# Mutations in an antibody Fv against a DUF6884 domain-containing protein

A loop aspartate, hydrogen-bonded by both CDR-H1 and CDR-H3, marked the site where an antibody Fv met its target, a DUF6884 domain-containing protein. All structures and outcomes described here are predictions, with no affinity measurements behind them.

Target: MPPNEHLDHFAAELIVIPCGARKLDVRARAADMYTGSYHRACRRAAEALRPDRVLILSARYGLLGLDDEIDPYDTPHGAADAVSAAVLREQAARRGIERLDPVVVLGGARHVALAKAVWPHALTPLSGTRGMGEQVARLAAMARR

Starting Fv: VH: QVQLQESGPGLVKPSETLSLTCTVSGFPVSDYNLHWVRQAPGKGLEWLGVIFTSGRAVYNTPFTSRLTISVDTSKNQFSLKLSSVTAADTAVYYCARSNSGALDHWGQGTLVTVSS VL: EIVLTQSPDFQSVTPKEKVTITCRASQSIETYLHWYQQKPDQSPKLLIKHANELESGIPSRFSGSGSGTDFTLTINSLEAEDAATYYCQQYYLGPITFGQGTKLEIK

Computed backbone of the complex, before any changes:
């Protein structure tokens, strides 16, 4: 797509969205792997923010592009064998994306904290919510922008 | 060492295109988001738009039909073209660099007057 | 579009006074609020980023505070060289906007 196309008043360079516990049971693209409604709500909100890039933050693999092929897994965030902040910084450095701006991080507090280890000034529009229901309501509102 | 400097004609006729170049030193234009901001005489600051490191430009709503921001990496420059100008476009034009949403380095500014 | 409203528009001040300038956002912008100083015939200069982070090379008499919608810039012992116009700026899920400015003059 043409990189100099003028757009609406906001576009993110990067949006980081959470993985999810519900997954396909076979190897697939990261874009297809996560089947839960919360993950899907994050995807729709991300599209409305007109990103240059979307990455999924996976507890097992770290930063995933949408076209990356992965095996299903059960590793939750915070587990002893989950990806560390140090690994995420290294992955971001290898991709050359450490200085992207704006970066928007969707997801809950644990996901946000891990992503902010890479992008300390990322926008976190779901922060301050009381729970998943309020987060889903905010995501739906963002998707209608 | 970071420096931005605006250049271009100081006088532009109504209905014509205002064209400015920002020459950058101390960093590659491809590494930072680059902005144009203007200030009419005696008035406040007005953001015009940004060009991202990807080369994608985003414009403030009043300017979407008239404004083009582009980059020339070989010259380490980026530019502004604003078409169909009127007296309301008379302003000091600044180029600036952002980091994490803050405009941390600015050019000196160049006054552009739109007059017959 | 997020509107930033500064207060006061203008203040005449005596050196060594403590000065506060406020910026109110029309919706929450978390801490994504930045402050600039502009002296006559000069370009703006970044003072404070992300509500409270002092930019390198800026005197420590400048400080910032706030989050959400209400933000304050403080000059803790005004010096004559601080006569300038001050702007707040945001970049949170929408176009960059600036406050209308607060002009400080020396009595």
């Amino acid at each position: 797509m043409p990189p100099n196309e003028h757009l609406d008043h906001f576009a993110a360079e990067l949006i980081v969205i959470p993985c999810g516990a519900r997954k396909l049971d076979v190897r697939a693209r990261a874009a297809d792997m996560y089947t839960g409604s919360y993950h899907r709500a994050c995807r729709r909100a991300a599209e409305a923010l007109r990103p240059d890039r979307v990455l999924i933050l996976s507890a097992r693999y770290g930063l995933l592009g949408l076209d990356d092929e992965i095996d299903p897994y059960d590793t939750p965030h915070g587990a002893a064998d989950a990806v560390s902040a140090a690994v995420l910084r290294e992955q971001a450095a290898r991709r050359g994306i450490e200085r992207l701006d704006p970066v928007v991080v969707l997801g809950g507090a644990r996901h946000v904290a891990l992503a902010k280890a890479v992008w300390p000034h990322a926008l976190t529009p779901l922060s301050g919510t009381r729970g998943m229901g309020e987060q889903v309501a905010r995501l739906a509102a963002m998707a209608r922008r | 060492q970071v420096q931005l400097q605006e250049s271009g004609p100081g006088l532009v006729k109504p209905s014509e295109t205002l064209s400015l170049t920002c020459t950058v030193s101390g960093f590659p234009v491809s590494d930072y988001n680059l902005h144009w901001v203007r200030q009419a005489p005696g008035k406040g600051l007005e953001w015009l738009g940004v060009i991202f490191t990807s080369g994608r430009a985003v414009y403030n709503t009043p300017f979407t039909s008239r404004l083009t921001i582009s980059v020339d990496t070989s010259k380490n420059q980026f530019s502004l073209k604003l078409s169909s100008v009127t007296a309301a476009d008379t302003a000091v034009y600044y180029c600036a660099r952002s980091n994490s949403g803050a405009l941390d380095h600015w050019g000196q500014g160049t006054l552009v007057t739109v007059s017959s | 579009e997020i509107v930033l409203t500064q207060s006061p528009d203008f203040q005449s001040v005596t050196p060594k006074e403590k000065v506060t300038i406020t910026c109110r956002a029309s919706q929450s912008i978390e801490t994504y609020l930045h402050w600039y100083q502009q002296k006559p015939d000069q370009s703006p200069k970044l003072l404070i980023k992300h509500a409270n982070e002092l930019e390198s090379g800026i005197p420590s008499r400048f400080s910032g505070s706030g989050s959400g919608t209400d933000f304050t810039l403080t000059i803790n012992s005004l010096e004559a060289e601080d006569a300038a116009t001050y702007y707040c700026q945001q970049y949170y899920l929408g176009p960059i906007t600036f406050g209308q400015g607060t002009k400080l003059e020396i009595k």

Antibody residues are labelled heavy or light and numbered sequentially along each chain; unlabelled residues belong to the target. At the start, the heavy chain engaged that aspartate, D101, along with the charged E13, D52 and R99. The light chain covered a largely hydrophobic patch around F10, P102, L123 and P125. Each variant was built on the best design so far, the incumbent, and compared with it.

## Light E30Q

Light E30, in CDR-L1, lay against T124 and hydrogen-bonded to its backbone and side chain. With glutamine, predicted affinity rose, and the variant became the incumbent. Light Q30 kept only the backbone bond, while light Y32 lost contact with H121 and heavy Y59 with H6. The contacts did not explain the gain, though a neutral amide may cost less to desolvate than a carboxylate.

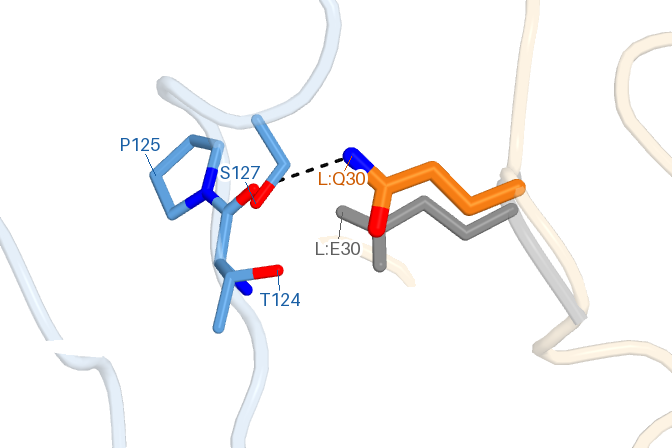
Light E30Q near T124, P125 and S127, with the old side chain in gray, the new one in orange and target residues in blue. The close-ups each come from a single predicted structure, whose polar contacts are dashed; the text counts only contacts that most of the models share.

## Heavy R56E

Heavy R56, in CDR-H2, formed a salt bridge with D52 and, despite their like charges, rested against R50 and bonded to its backbone. The glutamate variant underperformed severely in silico and was discarded. It could not be placed reliably on the target, so its contacts were unknown. Charge reversal probably turned attraction to D52 into repulsion.

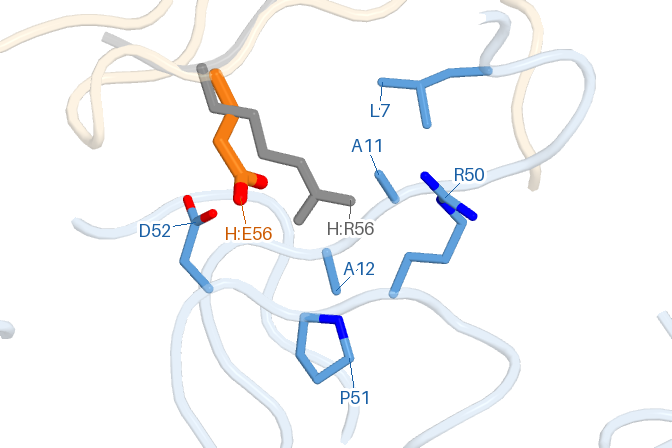
Heavy R56E laid onto the earlier design's pose, near target R50, P51 and D52.

## Light Y32G

Light Y32, in CDR-L1, contacted A122 and L123 and hydrogen-bonded to the A122 backbone. Glycine left predicted affinity about the same, and the incumbent stayed. Light G32 made no lasting contact, but light Q30 gained a bond to the T124 side chain and light Y92 met L123, which may have offset the missing ring.

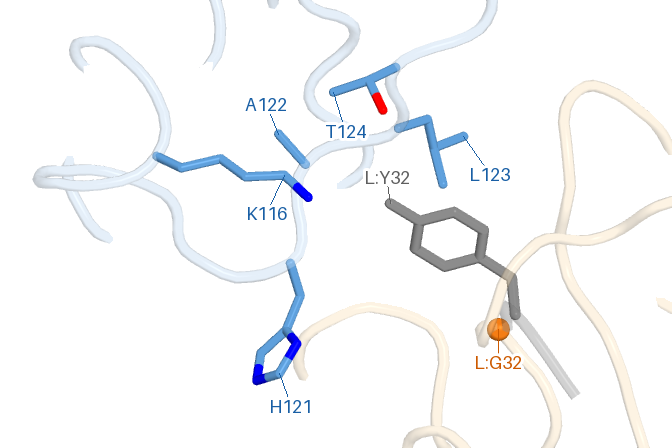
Light Y32G near target H121, A122, L123 and T124.

## Light I96M

Light I96, in CDR-L3, had no persistent contact with the target. The modelled interface improved with methionine, which was carried forward. Light M96 likewise stayed clear of the target. Elsewhere, heavy N33 gained a bond to the D101 side chain, light Y92 reached L123, heavy S54 switched from D52 to E13, and heavy T53 lost its bonds to E13. The benefit was presumably indirect, perhaps through altered packing beneath the loops.

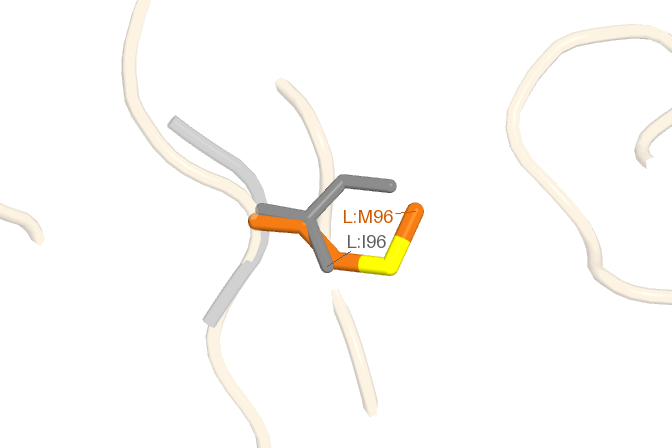
Light I96M, with no target residue close enough to be drawn.

## Light G94S

Light G94, in CDR-L3, only grazed H9, F10 and R145. Serine made the modelled interaction much weaker and was dropped. Light S94 formed a backbone-to-backbone hydrogen bond with H9. Heavy T53 and heavy S54 returned to their earlier partners, while heavy N33 lost its bond to the D101 side chain and heavy R56 its bond to the R50 backbone. Glycine may permit a loop shape that seats the wider interface better.

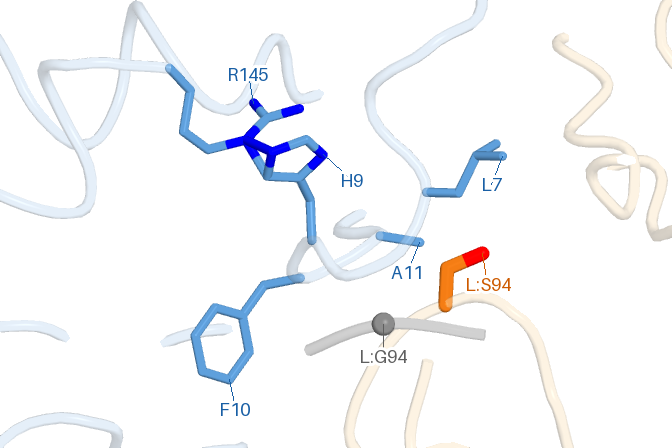
Light G94S near target H9, F10 and R145.

## Light L93I

Light L93, in CDR-L3, nestled among F10, L123 and P125, and its backbone bonded to R145. Predicted affinity fell sharply with isoleucine, so leucine was retained. The pose shifted, leaving light I93 against only H9 and F10. Isoleucine branches closer to the backbone and apparently could not fill the same hydrophobic patch, despite its equal size.

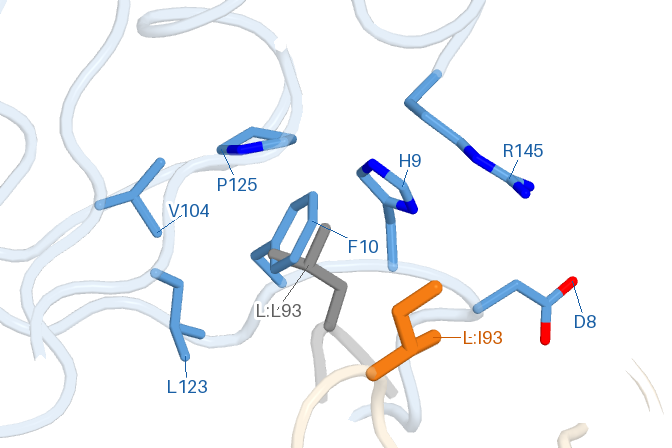
Light L93I near target H9, F10, L123, P125 and R145.

## Light Q30Y

Light Q30 held the T124 backbone through a hydrogen bond. On mutation to tyrosine, the modelled interface deteriorated greatly, and glutamine stayed. Light Y30 gave up T124, lay against S127, and bonded to R138 and the backbones of P125 and S127. These new contacts did not explain the decline. Both glutamate and glutamine had reached T124, so the bulky ring may have sacrificed a better-placed bond.

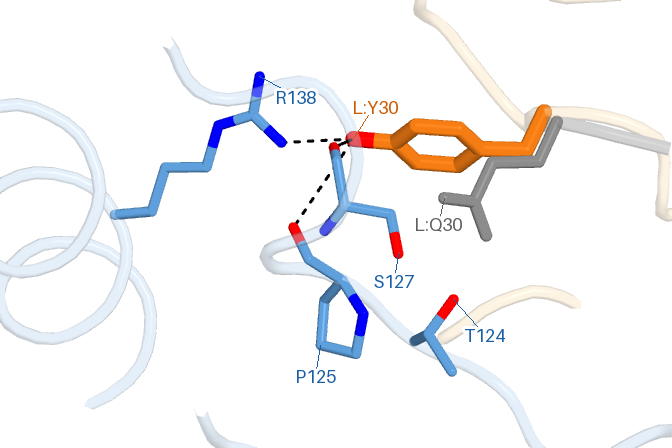
Light Q30Y near target T124, P125, S127 and R138.

## Heavy D31R

Heavy D31, in CDR-H1, made a salt bridge with R99. The arginine variant performed about as well as the incumbent in silico and did not replace it. Heavy R31 placed a positive charge close to R99. Tolerance of this reversal suggested that the salt bridge contributed little, possibly because water screened the charges.

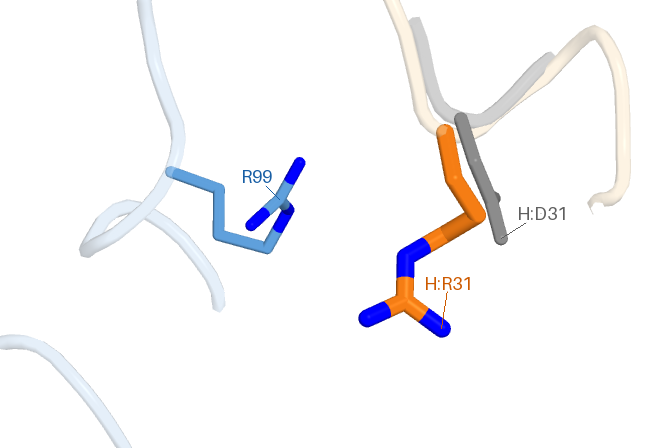
Heavy D31R beside target R99.

## Light G94I

Isoleucine replaced light G94, which had only glancing contact with H9, F10 and R145. Predicted affinity fell, and glycine remained. Light I94 touched L7, H9 and A11 and formed backbone-to-backbone bonds with D8 and H9, while the heavy-chain bonds rearranged as they had with serine. The added packing may have partly repaid the cost of losing glycine, which would fit the smaller penalty.

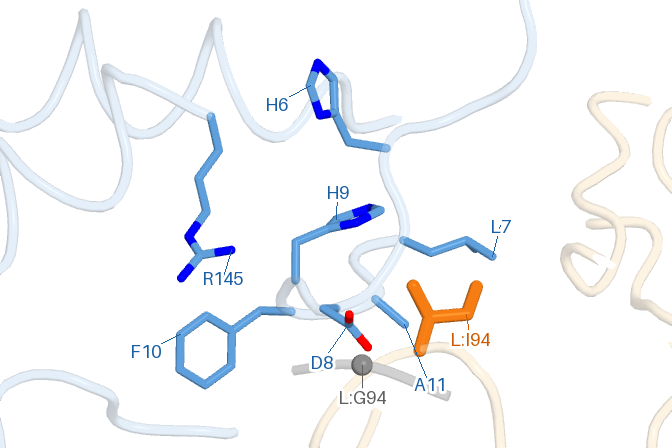
Light G94I near target L7, D8, H9 and A11.

## Heavy S100L

Heavy S100, in CDR-H3, touched H121 and bonded through its backbone to D101. The modelled interaction got weaker with leucine, which was not kept. Heavy L100 preserved those contacts and also pressed against D101, whose side chain lost its bond to heavy N33. A hydrophobic group beside the carboxylate may have displaced water without offering a polar partner.

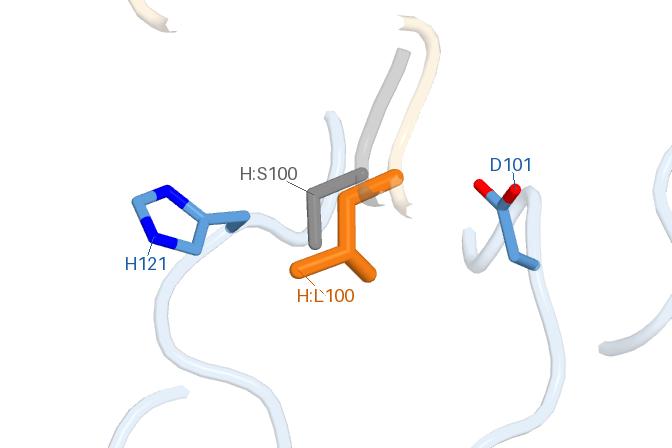
Heavy S100L near target D101 and H121.

## Heavy N33S

Heavy N33, in CDR-H1, hydrogen-bonded to the backbone and side chain of D101. The serine variant outperformed the incumbent in silico and took its place. Heavy S33 kept the bond to the D101 backbone and traded the other for one to E13. Heavy T53 regained its bonds to E13 and heavy F52 reached A12, while heavy S54 released E13 and heavy V58 left H9. The shorter side chain probably let CDR-H1 and CDR-H2 settle around E13 together.

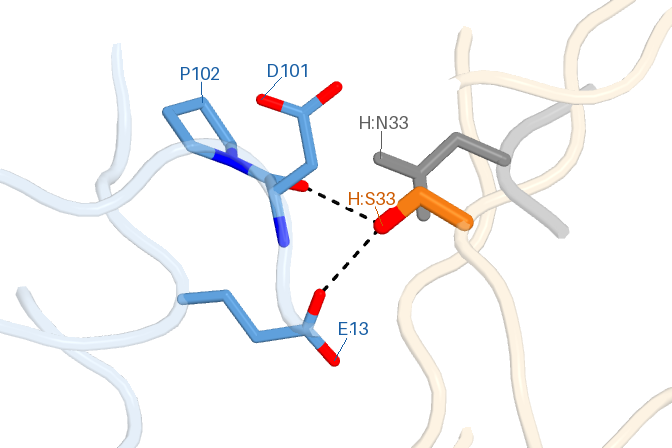
Heavy N33S near target E13, D101 and P102.

## Heavy S98K

Heavy S98, in CDR-H3, hydrogen-bonded to D101. With lysine the modelled interface deteriorated, leaving the incumbent in place. Heavy K98 formed a salt bridge with D101, but heavy S33 lost its bonds to E13 and D101, and heavy F52 lost A12. The long side chain likely disrupted more than its charge pairing returned.

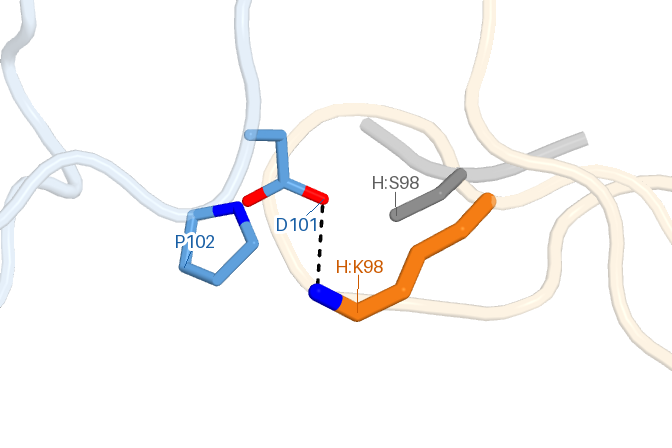
Heavy S98K near target D101 and P102.

## Light Y91V

Light Y91, in CDR-L3, rested on P102. The valine variant underperformed in silico and was set aside. Light V91 only brushed L123, and light L93 lost its contact with that residue. Valine seemed too short to cover the proline, and the ring may also have helped position the loop.

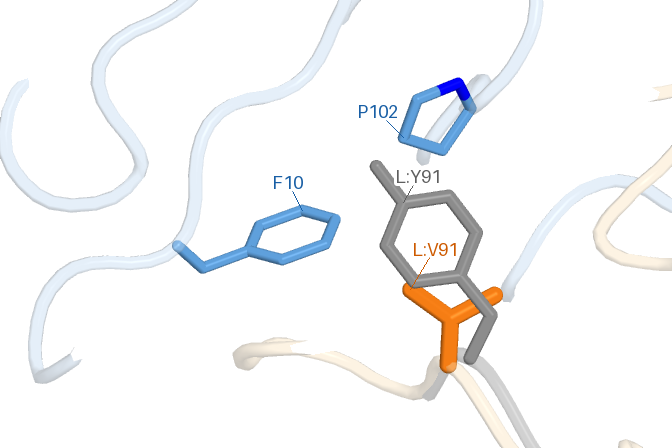
Light Y91V near target F10 and P102.

## Heavy R56E with light I96M and heavy N33S present

In the updated incumbent, heavy R56 still paired with D52 and bonded to the R50 backbone. Predicted affinity again fell steeply with glutamate, and arginine was retained. Heavy E56 made only marginal contact with D52, and light Y32 lost a bond to T124. The repeated outcome supported the inference that an acid is poorly suited to face D52.

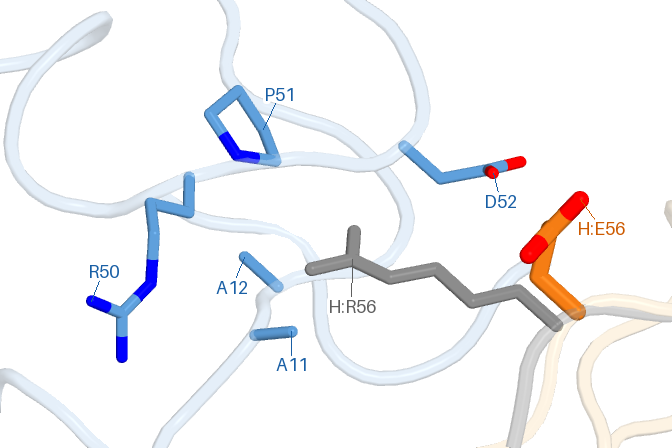
Heavy R56E near target R50, P51 and D52.

## The final design and the target's preferences

The best design combined light E30Q, light I96M and heavy N33S. It far outperformed the starting Fv in silico, and its interface was predicted with confidence.

Final Fv: VH: QVQLQESGPGLVKPSETLSLTCTVSGFPVSDYSLHWVRQAPGKGLEWLGVIFTSGRAVYNTPFTSRLTISVDTSKNQFSLKLSSVTAADTAVYYCARSNSGALDHWGQGTLVTVSS VL: EIVLTQSPDFQSVTPKEKVTITCRASQSIQTYLHWYQQKPDQSPKLLIKHANELESGIPSRFSGSGSGTDFTLTINSLEAEDAATYYCQQYYLGPMTFGQGTKLEIK

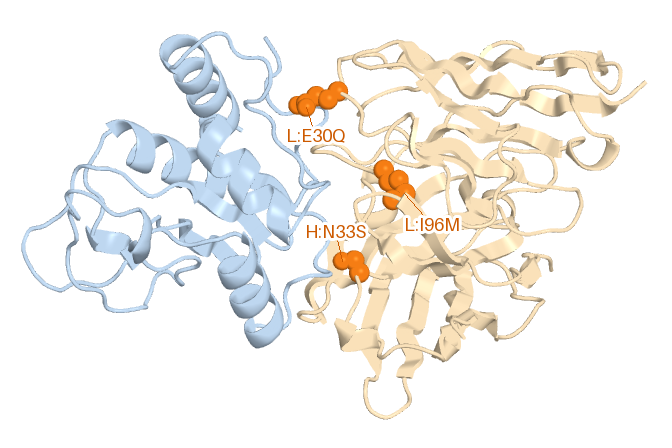
The final complex, with the target in pale blue, the Fv in pale orange and side chains that differ from the start as orange spheres.

On the heavy chain, the predictions favored arginine at position 56, facing D52, and small polar side chains around E13 and D101, with serine at positions 33, 98 and 100. Heavy F52 and heavy T53 also lined this surface but were not varied. On the light chain, they favored leucine at 93 against F10, L123 and P125, tyrosine at 91 over P102, glycine at 94, glutamine at 30 beside T124, and methionine at 96 behind the interface. Heavy D31 and light Y32 each tolerated the one mutation tried.

The predictions disfavored an acid opposite D52, bulky side chains beside D101, isoleucine at light 93, valine at light 91, tyrosine at light 30 and replacement of light G94. A new local contact, even a salt bridge, often came with lower predicted affinity when existing contacts were lost.